# A nanobody against an EfeO-type cupredoxin-like protein

The starting design is a nanobody that uses its CDR loops and nearby framework to sit against an EfeO-type cupredoxin-like domain-containing protein from Pseudoalteromonas. All structures and binding effects described here are computed, not measured.

Target sequence: MYFCMLFGMFTSVKAAATDSVTIVLKNHLFIPAQVEVPAGKKIRLIIDNQDDTAEEFDSFDLNREKVLFPKRKSIIYIGPLSVGEYRFFGEFSPNTAQGVVIVKEITDAAQ

Starting nanobody: DVQLVESGGGLVQPGGSLRLSCAASESIAGIHLLAWYRQGPGEQRELVAVIRSSLSTEYADSVKGRFTISRDNAKNMVYLLMSNLRPEDTAVYYCNRGPKEPWGQGTQVTVSS

Predicted starting complex, target first:
């Protein structure tokens, strides 16, 4: 049936663009402290540590931890995630280096 | 308080190897992150290597491929195996849980040129 062959021929697999979000670490603070990302996508968190000291990105919600060496960028891949809030912190500066990843639907919702 | 005592430093030729040891006064099994730092002459203390309770590790770019951190929870020991040593590795080496914890005396490593 031409209907089935046409759908099969039209459907091609394309590599999805990797979404990226940049967070600056400066004066033991994550800036911005809240970042929004789309649900269901693999996201590249780029953390630019502008301090002269190391930090440890740590998140129980994201199940991720990574040393953030001074004066360089580190990449942390997260997702695909469901809608929700996913907290993270700096283990060496937990009272100041705090943040949250807010995961939202990528489609139009009246919320 | 956990006491961490560094040892195993010494004088070594460029290209040589050393193994540093860090003995803990109590169990390290409950300590998630343990690290080696170093401070060279006139420099700030810098993080060199990290090992977690999961045994995952991370290294500063300057030592990656040459240094290996390990931990032995049964012996309450942390190790730093240093190979292919260079004069710029000359420093006092410290073992610690994080930068806000008390520092030990460290152990001097000198790489003669």
């Amino acid at each position: 049936m031409y209907f089935c062959m046409l759908f099969g021929m039209f459907t091609s697999v394309k590599a999805a663009a990797t979404d990226s979000v940049t967070i600056v670490l400066k004066n033991h603070l994550f800036i911005p402290a809240q970042v929004e990302v789309p649900a269901g996508k693999k996201i590249r968190l780029i953390i630019d540590n502008q301090d002269d000291t190391a930090e440890e990105f740590d998140s129980f919600d994201l199940n991720r931890e990574k040393v953030l060496f001074p004066k360089r960028k580190s990449i942390i891949y997260i997702g695909p995630l469901s809608v929700g809030e996913y907290r993270f912190f700096g283990e060496f500066s937990p009272n100041t280096a705090q943040g949250v990843v807010i995961v939202k639907e990528i489609t139009d919702a009246a919320q | 308080d956990v006491q961490l005592v560094e040892s195993g430093g010494g004088l070594v030729q460029p290209g040589g190897s050393l193994r540093l040891s860090c003995a803990a006064s109590e169990s390290i099994a409950g300590i998630h992150l343990l690290a080696w730092y170093r401070q060279g002459p006139g420099e700030q203390r810098e993080l060199v290597a990290v090992i977690r309770s999961s045994l995952s590790t991370e290294y500063a770019d300057s030592v990656k491929g040459r240094f290996t951190i390990s931990r032995d929870n049964a012996k309450n020991m942390v190790y730093l195996l240093m190979s292919n040593l260079r004069p710029e590795d000359t420093a006092v080496y410290y073992c610690n849980r994080g930068p806000k914890e008390p520092w030990g005396q460290g152990t001097q490593v000198t790489v003669s040129s």

Numbering is sequential along each chain, not by an antibody scheme.

In the binder's CDR2, R52 forms salt bridges with target E56 and E65, and V50 rests against target V67. Binder E58 pairs with target K66 and hydrogen-bonds to the V67 backbone, although it lies near the like-charged E56. In CDR1, H32 hydrogen-bonds to target E65, and L33 touches target E56 and F92. The F92 ring also meets P99 of CDR3. From the framework, L47 contacts target A54 and F69, A60 touches F69, and D61 pairs with target R72.

## 1. H32R

Predicted affinity decreases sharply with H32R. The histidine hydrogen-bonds to target E65, and arginine might seem suited to that acidic partner, but the model cannot place this candidate reliably. The starting design is kept.

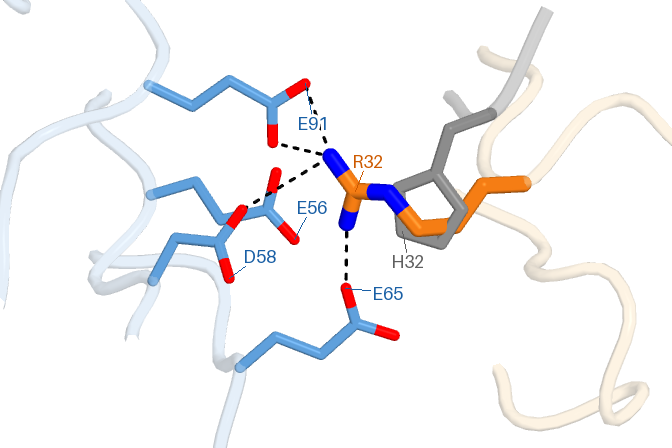
H32R near target E56, D58, E65 and E91, with the old side chain in gray, the new one in orange and target residues in blue. Dashes in these pictures mark polar contacts in a single prediction; the discussion ignores those that don't recur across predictions.

## 2. L33W, Y59R and P99W

Together, L33W, Y59R and P99W are predicted to be strongly deleterious. Binder L33 and P99 both meet target F92, while Y59 only grazes the target. Tryptophans may crowd F92, but the pose is uncertain and no single mutation can be blamed.

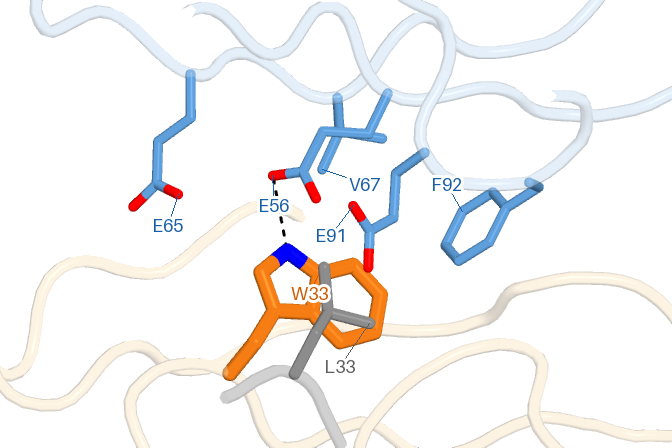
L33W with target E56, E65, V67, E91 and F92.

## 3. S53R

With S53R, the nanobody is much less likely to bind, by the model. This CDR2 serine has no lasting contact with the target, so the contacts do not explain why a dependable pose is lost.

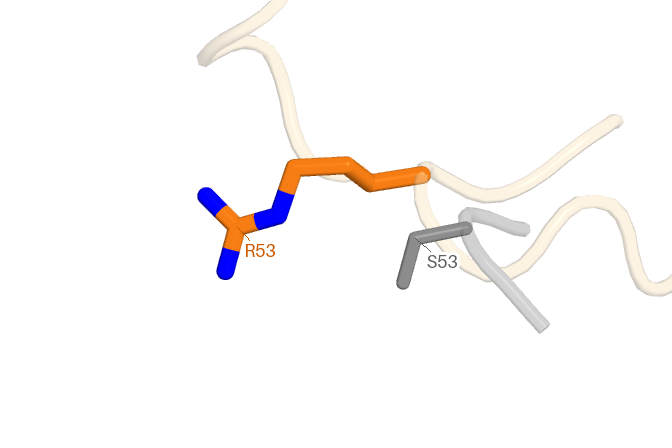
S53R, with no target residue close enough to be drawn.

## 4. L33I, R52H and K100S

Combining L33I, R52H and K100S greatly decreases predicted affinity and leaves the placement unresolved. Histidine is short and mostly neutral, a poor substitute for R52 in its bridges to target E56 and E65. That is a plausible cause, though the other mutations, both near target F92, may contribute.

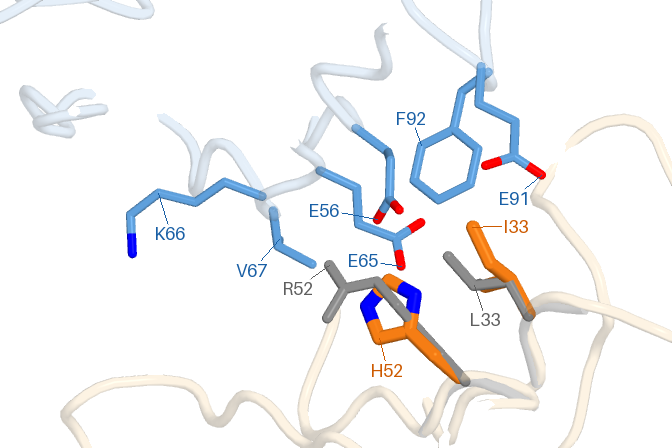
L33I and R52H laid onto the earlier design's pose, with target E56, E65, K66, V67, E91 and F92.

## 5. P99V

P99V is predicted to be deleterious. Proline lies against target F92 and restricts the CDR3 backbone. Valine stays nonpolar but gives no settled pose, suggesting that hydrophobicity alone is not enough here.

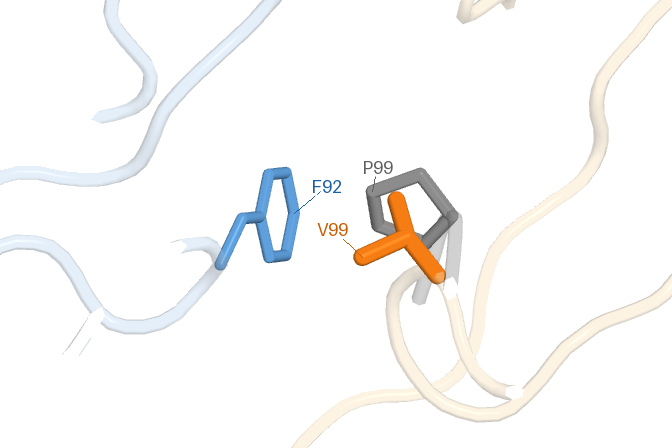
P99V beside target F92.

## 6. P99L

P99L brings a large decrease in predicted affinity. The proline contact with target F92 gives way to an uncertain arrangement. Leucine fares worse than valine, perhaps because there is little room for a longer nonpolar group.

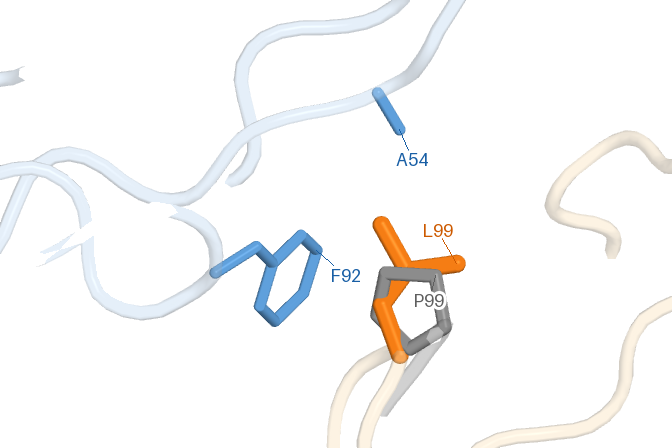
P99L with target A54 and F92.

## 7. R52K

The R52K candidate is far less likely to bind, by the model, and the starting design remains the best design so far. Lysine keeps the charge but yields no trustworthy pose. Engaging target E56 and E65 together may require arginine's broad guanidinium group, which donates hydrogen bonds in several directions.

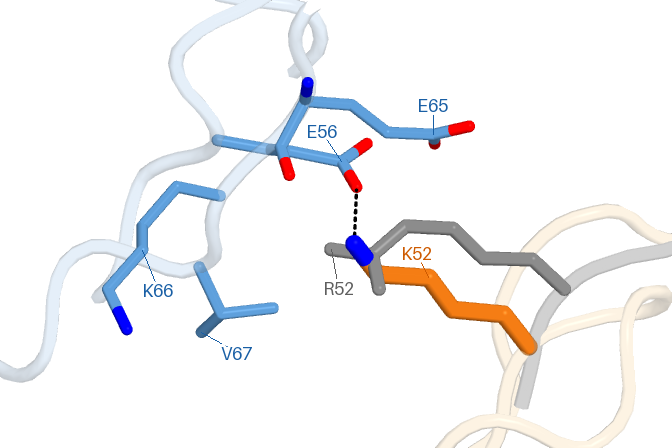
R52K with target E56, E65, K66 and V67.

## 8. P99D

Predicted affinity increases with P99D, and this candidate becomes the best design so far. Aspartate still touches target F92, and neighboring binder K100 gains a hydrogen bond to the backbone of target E91. Binder L47 trades target F69 for F92, while binder E58 loses its salt bridge to target K66. A small polar residue may let CDR3 settle more favorably against the target loop.

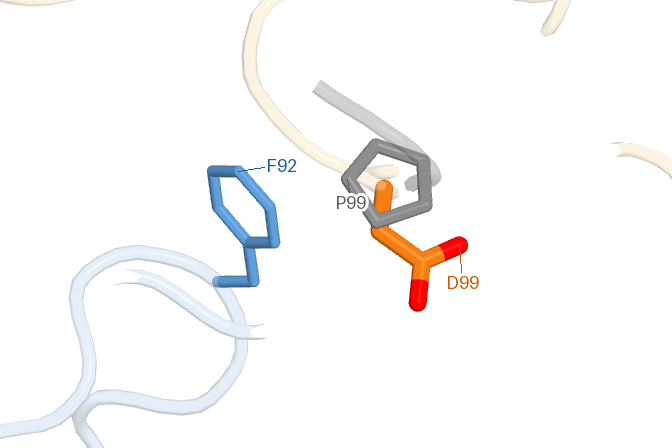
P99D beside target F92.

## 9. S54T, S56Y and D99L

The mutations S54T, S56Y and D99L are jointly predicted to be highly deleterious. Both serines only brush target E65, whereas D99 contacts target F92. The new contacts cannot be assigned. The result agrees with the earlier leucine at 99, although the CDR2 changes are not tested separately.

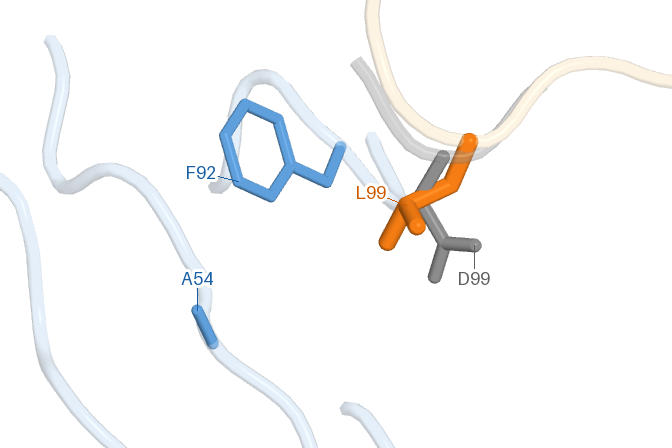
D99L laid onto the earlier design's pose, with target A54 and F92.

## 10. R52H, E58Y and K100E

With R52H, E58Y and K100E, predicted affinity decreases steeply. The original side chains bridge to target E56 and E65 and bond to the backbone of target V67 and E91. The candidate has no clear pose. It also loses positive charge facing an acidic surface, which probably adds to the cost.

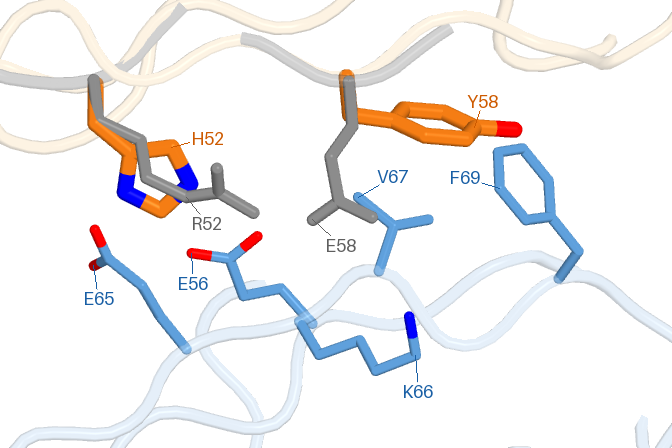
R52H and E58Y laid onto the earlier design's pose, with target E56, E65, K66, V67 and F69.

## 11. H32R, L33I and S53R

Added to P99D, the set H32R, L33I and S53R is predicted to be beneficial and is carried forward in the best design so far. Where histidine bonded to target E65, R32 forms salt bridges with target D58 and E91 and lies against F60. Binder I33 keeps leucine's contacts with target E56 and F92 and adds E91. Binder R53, like the serine, finds no stable partner. Elsewhere, binder E58 regains its bridge to target K66, and binder L47 leaves target F92.

The R32 bridges are an attractive explanation, but no candidate isolates them. H32R and S53R are each strongly deleterious alone in the modelled starting design, so their effects appear to depend on D99, I33 or each other.

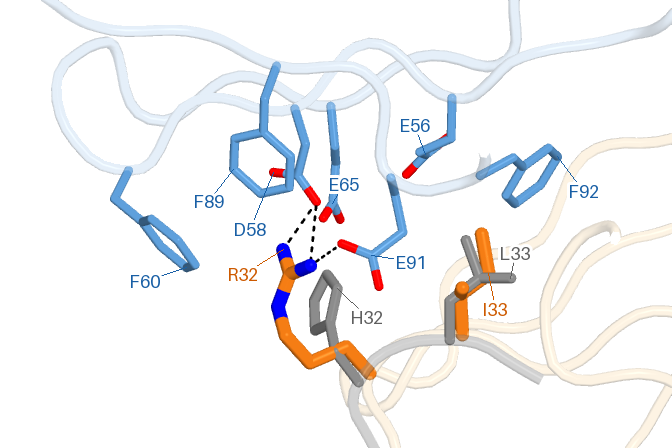
H32R and L33I with target E56, D58, F60, E65, F89, E91 and F92.

## 12. D99N

D99N makes binding much less likely, by the model. Asparagine preserves the contact with target F92, and binder K100 even gains a salt bridge to target E91, so the contacts do not account for the loss. Since the side chains are similar in shape, aspartate's charge may matter, perhaps in organizing the binder's own loops.

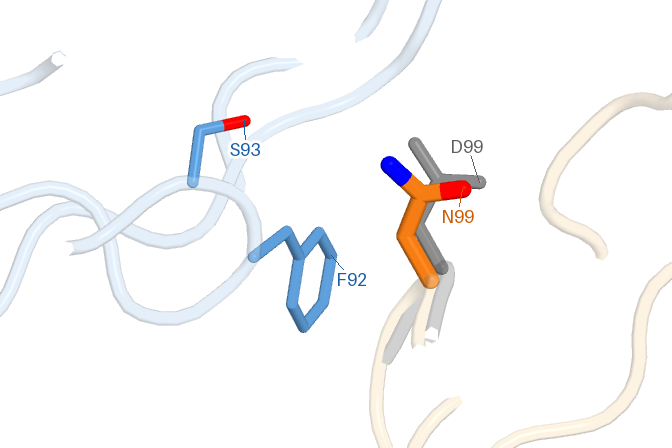
D99N with target F92 and S93.

## 13. K100R

K100R is predicted to be about neutral and is not kept. Arginine retains the hydrogen bond to the backbone of target E91 and adds a salt bridge to its side chain. The cost of stripping water from those charges may offset their attraction.

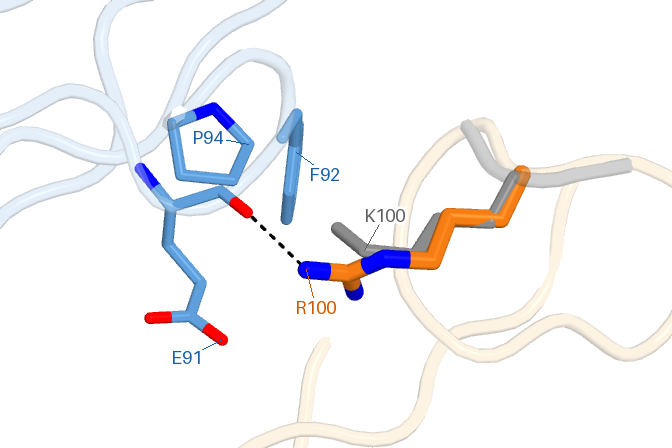
K100R with target E91, F92 and P94.

## 14. G98S

A large decrease in predicted affinity follows G98S. Glycine scarcely reaches target F92, whereas serine presses against it. Meanwhile, binder R32 loses target F60, I33 loses target E56, and K100 loses its bond to the target E91 backbone. Even a small side chain here seems to displace the surrounding interface.

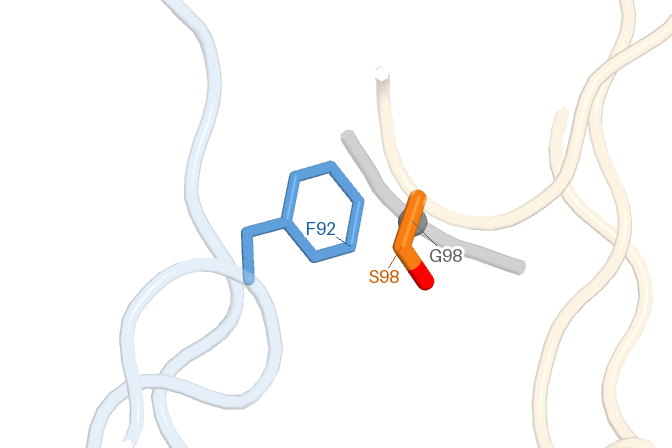
G98S beside target F92.

## 15. R52K, E58R and Y59W

The candidate carrying R52K, E58R and Y59W is far less likely to bind, by the model, and its position is uncertain. It repeats the lysine substitution at 52 and reverses the charge that pairs with target K66. Either could be costly, as could extra bulk at binder Y59, which only skims target F69.

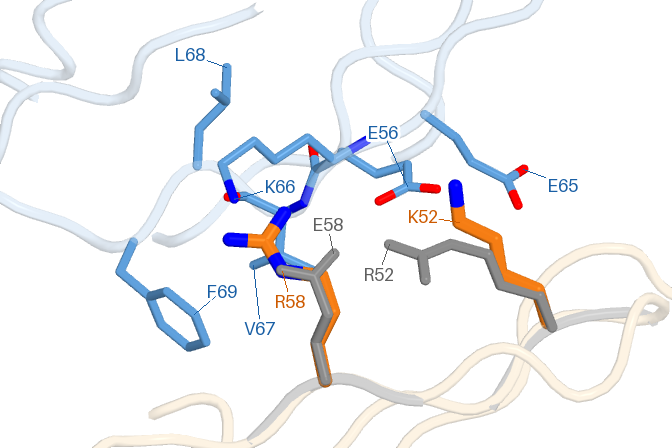
E58R and R52K laid onto the earlier design's pose, with target E56, E65, K66, V67, L68 and F69.

## 16. R32H, S56K and D99N

Predicted affinity decreases greatly with R32H, S56K and D99N, and no reliable complex emerges. The candidate gives up the arginine that engages target D58, E91 and F60, and includes D99N, already unfavorable alone. The effect of S56K, at the fringe of the interface near target E65, cannot be separated.

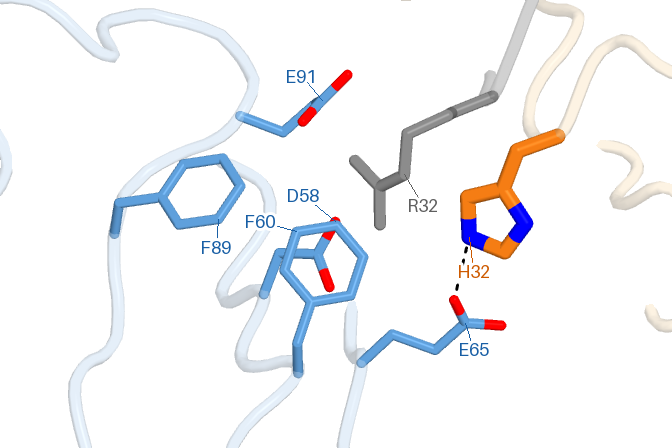
R32H with target D58, F60, E65, F89 and E91.

## What this target wants from a binder

The best design overall is candidate 11, carrying H32R, L33I, S53R and P99D. Its predicted affinity is far higher than that of the starting design, and its interface is modelled with confidence.

Final nanobody: DVQLVESGGGLVQPGGSLRLSCAASESIAGIRILAWYRQGPGEQRELVAVIRRSLSTEYADSVKGRFTISRDNAKNMVYLLMSNLRPEDTAVYYCNRGDKEPWGQGTQVTVSS

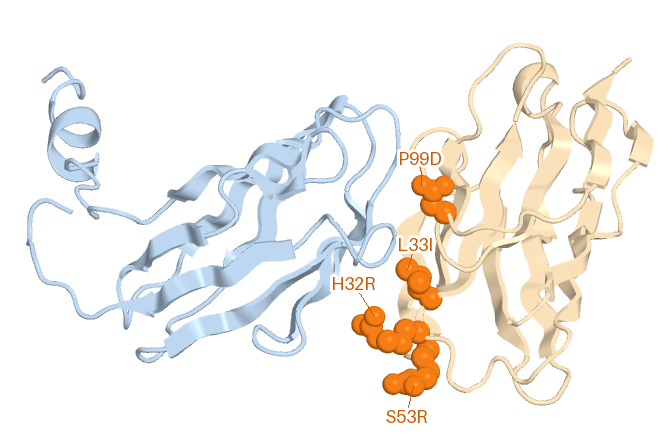
The final complex, with the target in pale blue, the binder in pale orange and side chains that differ from the start as orange spheres.

The predictions favor arginines facing the target's acidic residues: binder R52 for E56 and E65, and binder R32 for D58 and E91. The latter is favored only in the company of I33, R53 and D99. Binder acids E58 and D61 complement target K66 and R72. Aliphatic side chains supply the packing, with binder L47 and V50 over the patch formed by target A54, V67 and F69, and binder I33 against target F92.

At the target loop bearing E91 and F92, the model prefers a CDR3 with glycine at 98, aspartate at 99, and lysine or arginine at 100 to reach the backbone.

The predictions argue against replacing R52, even with lysine, adding a side chain at 98, or putting valine, leucine or asparagine at 99. Charge reversals at 58 and 100 are also suspect, though they are tested only in combination. An extra salt bridge does not by itself raise predicted affinity, and a mutation disfavored alone may still belong in a better design once other residues change.